Substitutions in an antibody Fv modelled against a putative FecCD-family ABC transporter permease

The surface that the antibody covered was a group of strands and their neighbouring loops on a putative FecCD-family ABC transporter permease from Pseudomonadota, whose sequence here may represent only one domain. Lysines and arginines were plentiful there, interspersed with acidic, polar and aliphatic residues. Binding was never measured, and every structure and outcome described here came from computational prediction.

Target sequence: MVFKNHGSAVHNGQDCSSGYEFSENLLKNIAIQVKSSNFRKGKDWKAVMGGLPILISIDDEVFLRGVLSGEEKLNKDDVVIADVKLIQTIEQNKIVNNYRAVNVIEHKKSSQICTF

Starting Fv sequence: VH: QVQLTESGPGLVAPSQSLSITCTVSGFSLTLHSMHWVRQPPGKGLEWLVVIDRDGGTDYNSALKSRLSISKDNSKSQVFLKMNSLQTDDTAMYYCARGNQMSYWGQGTTLTVSS VL: DIELTQSPATLSVTPGDSVSLSCRASQSIDEDLHWYQQKSHESPRLLIKYADLLESGIPSRFSGSGSGTDFTLSINSVETEDFGMYFCQQDYSDSYTFGGGTKLEIK

Here is the predicted structure of the unmutated complex.
């Protein structure tokens, strides 16, 4: 999670010389349970990832457009399987996580969650 | 450290246009939305406008015709422009980070008086 | 736009009392309600986000509850530094509306 890139590398944040440390990782096939019921703009959706409450932005434009148009019937407690970009920065001496769903693979209705 | 600092002209005449600037440090404007909120003396908070990390904007509908917001990501600055100032635009003007407004600047006073 | 109505407008209490402040939305906003404190001559300070999530650094005597249209901020055993204004705010819609505020003052 500690980052050493200098300059303004796109995936490593803006500028390490400003006192920031940052990391960028792609997490593949992550299950995200949606906890919001208003899906406006694809930003700051409440969700749960591995039991951890998070805020997540949806950067998959095709999926987002489908949700906003009603073509994709996404409801609270549904699960979305996606590739998630994790951007870590240091603010006020704490690690801050920023989550972005960049590729939505699957949408599972909460009624379809099965065991094994 | 996250810091937000507003600056503006302080005193302006009615009918003028002005810009108020929020200068930020300790984070990138490409990762966070930024809001302007005002507070007339002795009164409550009034949300004005947001610019999101990608440059999208939403405006208080009652004030939309007189407001604009822009930013310069490389300079870490957010700009509020107000046209056709009236005396009831006199207020403290704040910038704030995020839709849950977790960081606020100290505010800058705008007085509109002849 | 979504209206947020805060009540009471003013609440006079003695330090050590426990109090509750109300915020009511004109339509359901799920849990998308945030609470702020503003002391005299200071900027607002985020206390509670998403109805019940305590912001880092905020004392545990503050708590929030509610969903839909009715929300409550509770302060267990008010301390002298707690006097000031309290505002609710929603980010359910693109209008980011604030409530009118509740003044908490010493009795």
């Amino acid at each position: 999670m500690v980052f050493k890139n200098h300059g303004s590398a796109v995936h490593n944040g803006q500028d390490c010389s400003s006192g920031y440390e940052f990391s960028e990782n792609l997490l593949k096939n992550i299950a995200i349970q949606v906890k919001s019921s208003n899906f406006r703009k694809g930003k700051d959706w409440k969700a749960v990832m591995g039991g951890l409450p998070i805020l997540i932005s949806i950067d998959d434009e095709v999926f987002l457009r489908g949700v906003l148009s009603g073509e994709e019937k996404l409801n609270k407690d549904d699960v979305v399987i996606a590739d998630v970009k994790l951007i870590q920065t240091i603010e006020q001496n704490k690690i801050v996580n920023n989550y972005r769903a960049v590729n939505v693979i699957e949408h599972k209705k909460s009624s379809q969650i099965c065991t094994f | 450290q996250v810091q937000l600092t507003e600056s503006g002209p302080g005193l302006v005449a009615p009918s003028q246009s002005l810009s108020i600037t929020c200068t930020v440090s300790g984070f990138s404007l490409t990762l966070h939305s930024m809001h302007w909120v005002r507070q007339p003396p002795g009164k409550g908070l009034e949300w004005l406008v947001v610019i999101d990390r990608d440059g999208g904007t939403d405006y208080n509908s009652a004030l939309k015709s007189r407001l604009s917001i822009s930013k310069d990501n490389s300079k870490s600055q957010v700009f509020l422009k107000m046209n056709s100032l009236q005396t009831d635009d006199t207020a403290m003007y704040y910038c704030a980070r995020g839709n849950q407004m977790s960081y606020w600047g100290q505010g800058t006073t705008l007085t509109v008086s002849s | 736009d979504i209206e947020l109505t805060q009540s009471p407008a003013t609440l006079s209490v003695t330090p050590g009392d426990s109090v509750s402040l109300s915020c009511r939305a004109s339509q359901s906003i799920d849990e998308d309600l945030h609470w702020y404190q503003q002391k005299s001559h200071e900027s607002p300070r985020l206390l509670i986000k998403y109805a019940d999530l305590l912001e880092s650094g905020i004392p545990s005597r503050f708590s929030g509850s509610g969903s839909g249209t009715d929300f409550t901020l509770s302060i267990n055993s008010v301390e002298t530094e707690d006097f000031g204004m309290y505002f609710c705010q929603q980010d359910y819609s693109d209008s980011y509306t604030f409530g009118g505020g509740t003044k908490l003052e010493i009795k």

HC and LC denote the antibody's heavy and light chains, numbered sequentially along each chain rather than by an antibody convention. In the starting model, HC Asp58 formed a salt bridge with target Lys41, LC Asp94 with target Arg40, and HC Arg97 with target Glu91, while LC Tyr50 rested against target Lys46 and Leu55. Each design was built on the current lead, initially this starting Fv, and compared with it.

With HC Arg53→Trp in place, the design was predicted to outperform the current lead as a binder. The arginine, in CDR-H2, had hydrogen-bonded to target Ser57, but it also lay against target Arg100, bringing like charges together. Tryptophan gave up the hydrogen bond and packed against target Lys43, Ser57 and Arg100, while the backbone of HC Thr30 gained a hydrogen bond to that same arginine. A neutral ring probably suited this spot because it could lie along basic side chains without repelling them. This design became the current lead.

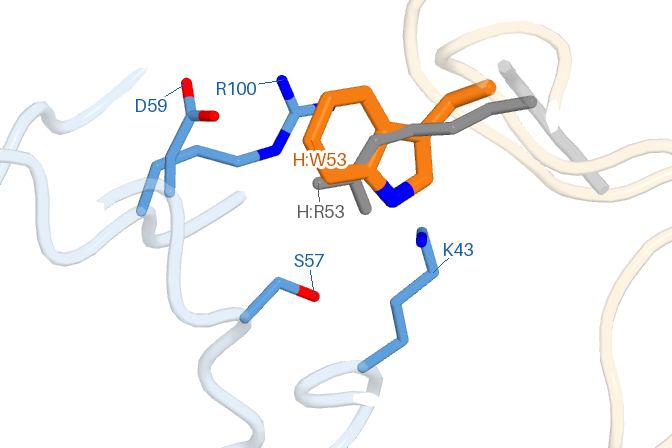
HC Arg53→Trp beside target Lys43, Ser57, Asp59 and Arg100, with the old side chain in gray, the new one in orange and target residues in blue. Here and below, any dashes link polar atoms that lie close in one sampled model; the text counts only contacts that most of the models share.

The complex bearing HC Ser28→Lys/HC Tyr103→Gln was predicted to be much looser than that of the current lead. Ser28, in CDR-H1, had only grazed target Tyr20, whereas Tyr103, in CDR-H3, had both packed against and hydrogen-bonded to target Gln92. The variant could not be placed reliably on the target, so its new contacts were unknown. Losing the tyrosine ring was a plausible cause, but this design could not separate the substitutions, and neither was kept.

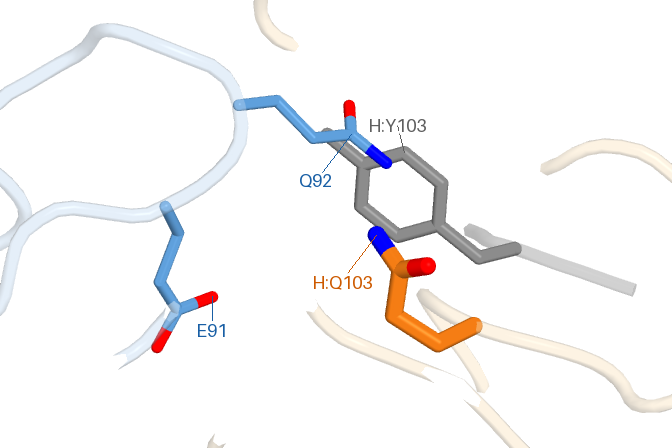
HC Tyr103→Gln with target Glu91 and Gln92.

For HC Asp54→Phe, the predicted result was a large setback. The aspartate, in CDR-H2, had formed a salt bridge with target Lys43, and with phenylalanine there was no dependable binding geometry. Both the missing charge and the added bulk could have contributed. The aspartate stayed.

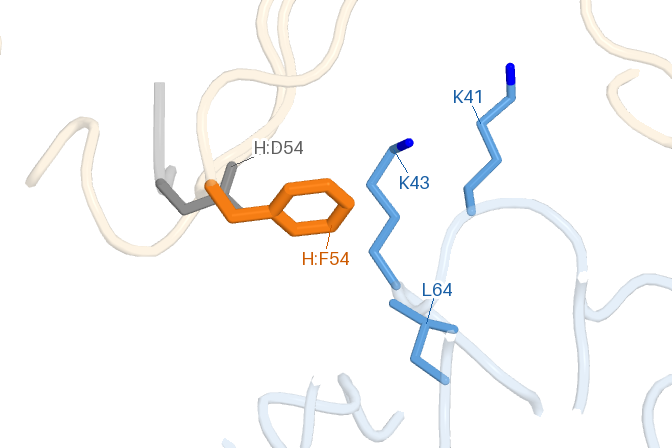
HC Asp54→Phe with target Lys41, Lys43 and Leu64.

Had HC Asp54→Gln/LC Asp94→Ser gone ahead, the current lead would have remained by far the better predicted binder. HC Asp54 had paired with target Lys43, and LC Asp94, in CDR-L3, with target Arg40. Both replacements were polar but uncharged, and the model again failed to settle on a trustworthy arrangement. Removing negative charge opposite a basic loop was the likely problem, although the share of each substitution was unknown.

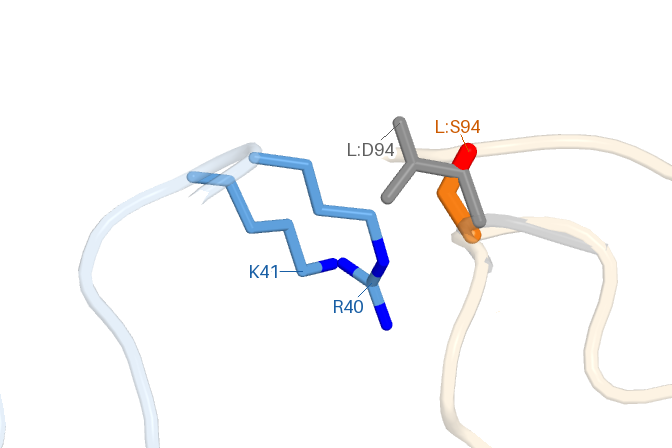
LC Asp94→Ser with target Arg40 and Lys41, the variant laid onto the earlier design's pose.

With HC Val50→Tyr/LC Ser93→Ile, the modelled complex was likely far looser than with the current lead. Val50, in CDR-H2, had made no consistent contact with the target, and Ser93, in CDR-L3, had hydrogen-bonded to target Arg40 through its backbone. The variant's placement was too uncertain to read. Larger side chains might have disturbed the antibody's own loops, but the contacts could not show this, and the pair was dropped.

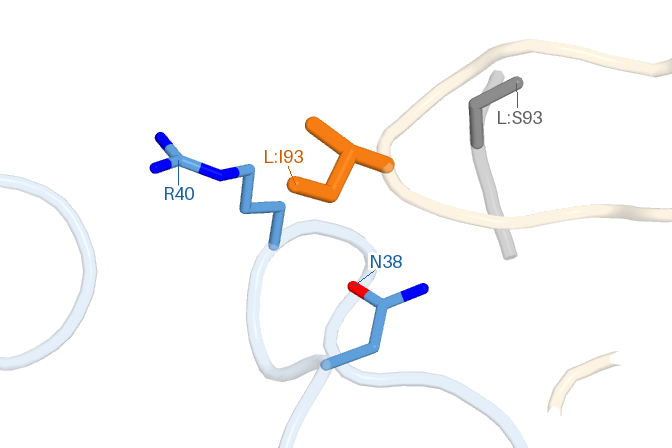
LC Ser93→Ile with target Asn38 and Arg40.

The prediction for LC Ser56→Tyr/LC Asp94→Glu amounted to an improvement. In CDR-L2, the tyrosine only brushed target Lys94, as the serine had. The longer glutamate still packed against target Arg40, but traded the salt bridge for a hydrogen bond to the backbone of target Lys41. Elsewhere, LC Tyr92 came to rest on target Ser37, while HC Gln1 lost its packing on target Gln92 and HC Asp52 its salt bridge with target Lys43. These mixed changes did not clearly explain the gain or assign it to either substitution. Both were carried into the new lead.

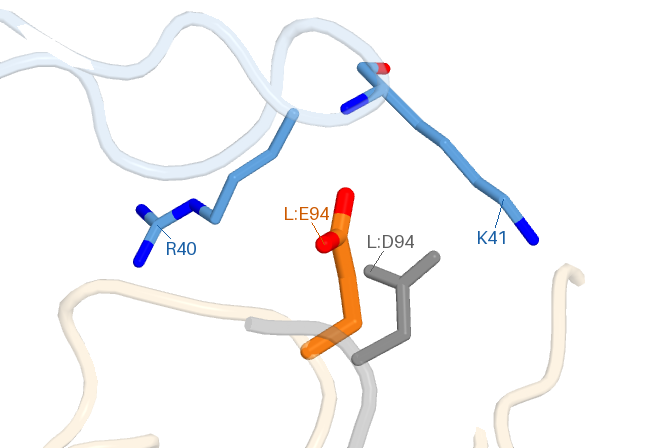
LC Asp94→Glu with target Arg40 and Lys41.

Once HC His32→Trp was added, the design was expected to outperform the current lead. The histidine, in CDR-H1, had made only glancing contact with target Glu91, whereas tryptophan packed against target Val96. LC Tyr92 also switched from packing on target Ser37 to hydrogen bonding with it. The larger ring probably helped by reaching a nonpolar strand residue that histidine had left unused. This design became the current lead.

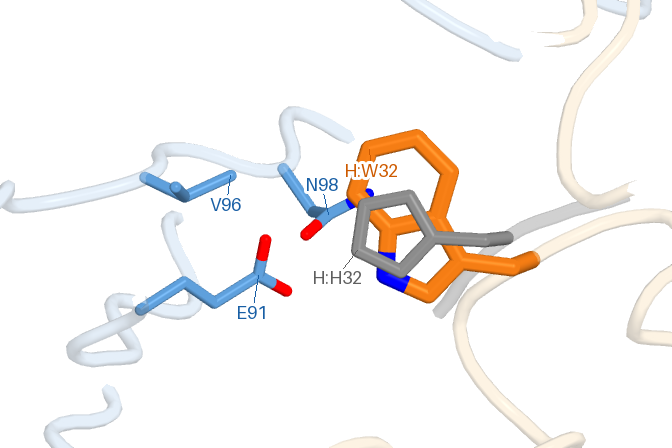
HC His32→Trp with target Glu91, Val96 and Asn98.

The complex carrying HC Phe27→Leu was computed to be much looser than the current lead's. The phenylalanine had only skimmed target Tyr20 and Glu91, yet the leucine variant had no reliable placement. Such light contacts did not account for so large an effect. An aromatic residue here often supports the shape of CDR-H1, so the cause may have been internal to the antibody. Phenylalanine was retained.

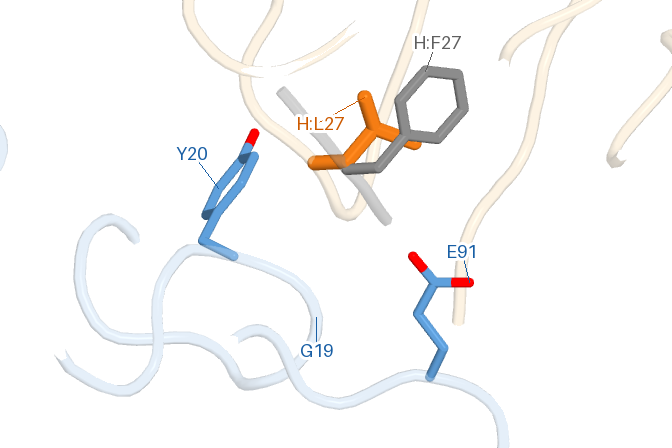
HC Phe27→Leu with target Gly19, Tyr20 and Glu91.

Overall, HC Trp53→Arg/HC Asp54→Gly was a predicted setback. The tryptophan's packing against target Lys43, Ser57, Asp59 and Arg100 gave way to a salt bridge between the arginine and target Asp44. Glycine made no lasting contact in place of the aspartate's bridge to target Lys43. New interactions appeared, including a bridge from LC Asp32 to that lysine, but HC Thr57 and HC Asp58 both lost their hold on target Lys41. The new ion pairs apparently did not compensate for the weakened CDR-H2 contacts, and the lead was unchanged.

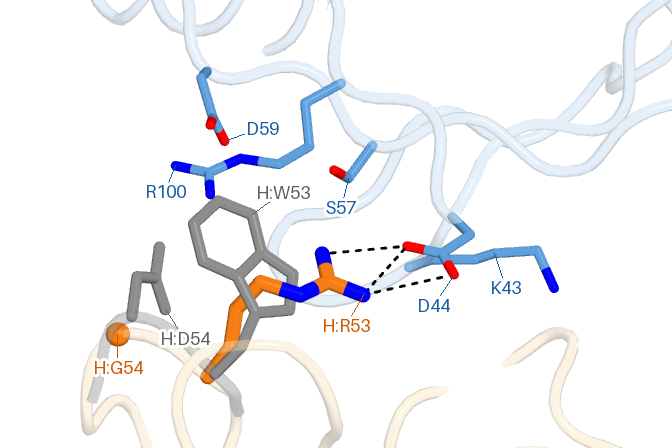
HC Trp53→Arg/HC Asp54→Gly with target Lys43, Asp44, Ser57, Asp59 and Arg100.

Had LC Tyr56→Asn/LC Asp91→Asn been adopted, the design would have roughly matched the current lead as a predicted binder. Tyr56 had by now been packing against target Lys94, which asparagine scarcely reached. At LC position 91, in CDR-L3, asparagine preserved the backbone hydrogen bond to target Arg40 and removed a negative charge near target Asp44. LC Tyr92 exchanged its hydrogen bond to target Ser37 for a backbone bond to target Arg40. The effects may have cancelled, or each may have been small. The current lead was kept.

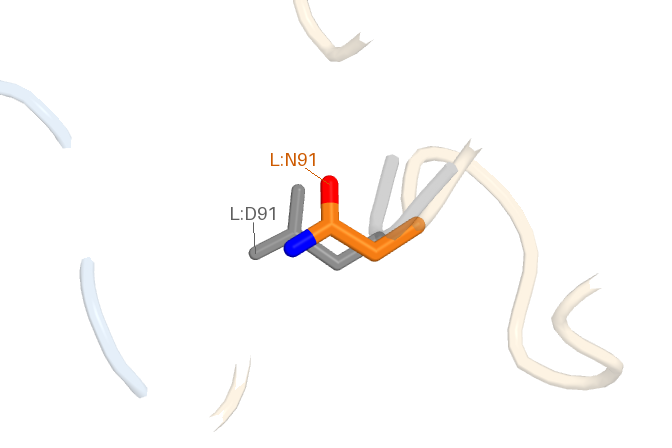
LC Asp91→Asn, with no target residue close enough to be drawn.

With HC Leu31→Ile/HC Trp53→Tyr, the modelled complex was likely tighter than with the current lead. In CDR-H1, isoleucine kept the leucine's packing on target Ile87 and also reached target Asn98. Tyrosine covered the same target residues as tryptophan and added a hydrogen bond to target Asp59, plausibly through its hydroxyl. Each substitution thus preserved existing contacts while adding to them, though neither was tested alone. Both entered the new lead.

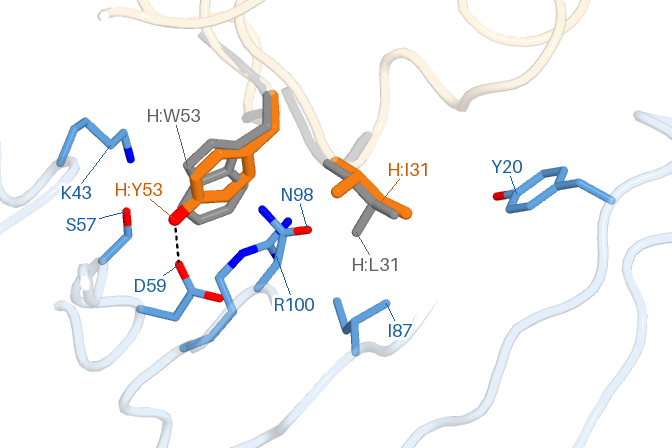
HC Leu31→Ile/HC Trp53→Tyr with target Tyr20, Lys43, Ser57, Asp59, Ile87, Asn98 and Arg100.

Taken alone, HC Ser28→Lys was predicted to be a neutral change. Serine had been in faint contact with target Tyr20, and lysine found no stable partner, as might be expected at the rim of an interface. This pointed to HC Tyr103→Gln as the likelier cause of the earlier paired setback, although the background had since changed. The lysine was not kept.

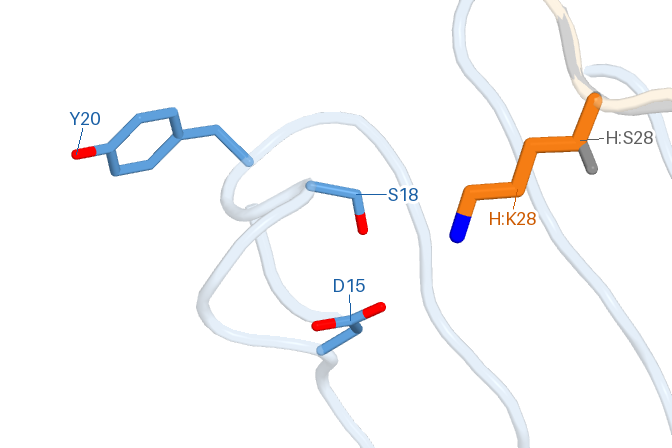
HC Ser28→Lys with target Asp15, Ser18 and Tyr20.

If HC Asp54→Asn had gone ahead, the current lead would have been much the stronger binder by prediction. Asparagine lost the salt bridge with target Lys43 and only grazed target Asp59. HC Asp52 took up a bridge to that lysine, but HC Thr57 and HC Asp58 lost their bonds to target Lys41, and the backbone bond of LC Asp91 moved from target Arg40 to Lys41. Because asparagine is nearly the size of aspartate, charge was the likely requirement, consistent with the phenylalanine, glutamine and glycine designs. Why the glycine design had suffered less was unclear. The aspartate was retained.

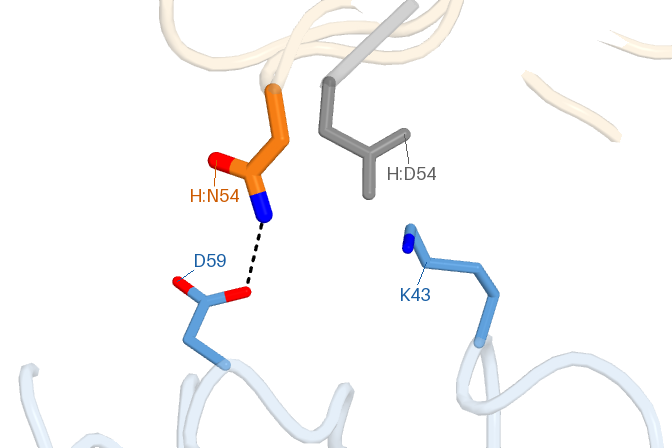
HC Asp54→Asn with target Lys43 and Asp59.

The complex bearing HC Trp32→Leu/LC Tyr56→Gln was expected to be far looser than the current lead's. Leucine lost the packing on target Val96 and only brushed target Asn98, while glutamine replaced the tyrosine's packing on target Lys94 with a hydrogen bond. The antibody shifted on the target. HC Asp52 gained a bridge to target Lys41, but hydrogen bonds to target Ser37, Arg40 and Asp44 disappeared. Since an amide at LC position 56 had been tolerated earlier, losing the tryptophan was the likelier, though unisolated, cause. Neither substitution was kept.

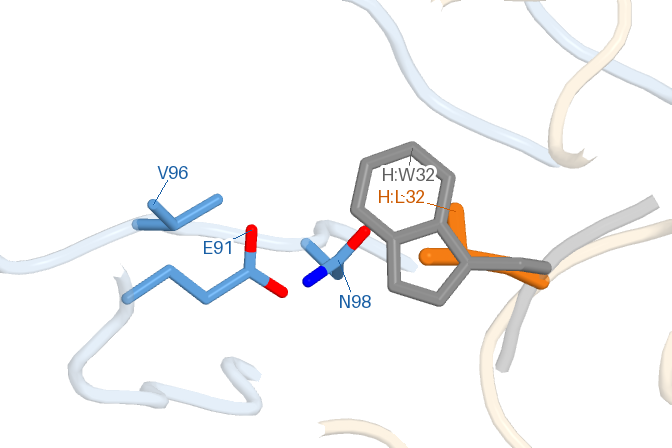
HC Trp32→Leu with target Glu91, Val96 and Asn98.

In sum, LC Glu31→Tyr/LC Ser93→Ile was a large predicted setback. In CDR-L1, tyrosine still packed against target Lys46 but could not replace the glutamate's salt bridge. Isoleucine kept a light touch on target Asn38 and lost the serine's on target Arg40. Backbone hydrogen bonds from HC Thr57 to target Lys41 and from LC Asp91 to target Arg40 also vanished, and HC Asp54 moved near the like-charged target Asp59. The lost bridge was a plausible cause, but the isoleucine had now appeared in two unfavorable designs and was equally suspect. The lead was unchanged.

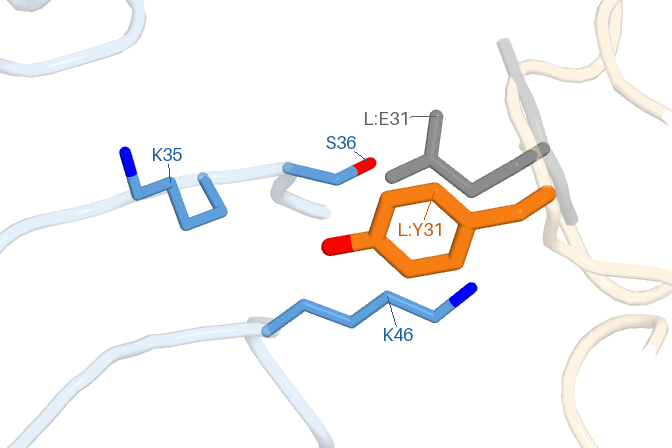
LC Glu31→Tyr with target Lys35, Ser36 and Lys46.

The best design overall carried HC Leu31→Ile/HC His32→Trp/HC Arg53→Tyr/LC Ser56→Tyr/LC Asp94→Glu. It was predicted to bind far better than the starting Fv, with a confidently modelled interface.

Final Fv sequence: VH: QVQLTESGPGLVAPSQSLSITCTVSGFSLTIWSMHWVRQPPGKGLEWLVVIDYDGGTDYNSALKSRLSISKDNSKSQVFLKMNSLQTDDTAMYYCARGNQMSYWGQGTTLTVSS VL: DIELTQSPATLSVTPGDSVSLSCRASQSIDEDLHWYQQKSHESPRLLIKYADLLEYGIPSRFSGSGSGTDFTLSINSVETEDFGMYFCQQDYSESYTFGGGTKLEIK

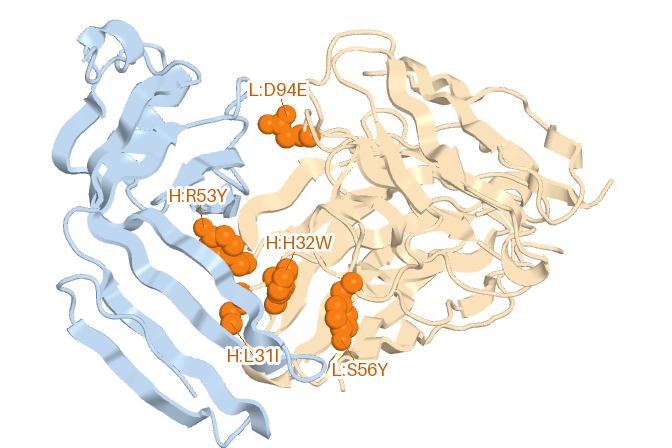
The whole final complex, with the target in pale blue, the antibody in pale orange and side chains that differ from the start as orange spheres.

The predictions favored a binder that met this target's lysines with acidic side chains. The clearest case was HC Asp54 opposite target Lys43, while HC Asp58 engaged target Lys41, and LC Glu31 and LC Asp32 engaged target Lys46. They also favored well-placed rings: tyrosine or tryptophan at HC position 53, lying against target Lys43, Ser57, Asp59 and Arg100, and tryptophan at HC position 32, against target Val96. The best design added an aliphatic residue at HC position 31 over target Ile87, and preserved HC Arg97 opposite target Glu91, HC Tyr103 beside target Gln92, and the CDR-L3 backbone bonds to target Asn38 and Arg40.

HC position 28 and, less certainly, LC position 56 appeared to leave room for variation. The predictions argued against neutralizing HC Asp54, putting a positive charge beside target Arg100, or replacing HC Phe27 with leucine. On evidence from paired substitutions only, they also discouraged shrinking HC Trp32 or HC Tyr103, removing the charge of LC Glu31 or LC Glu94, and adding bulk at HC position 50 or LC position 93.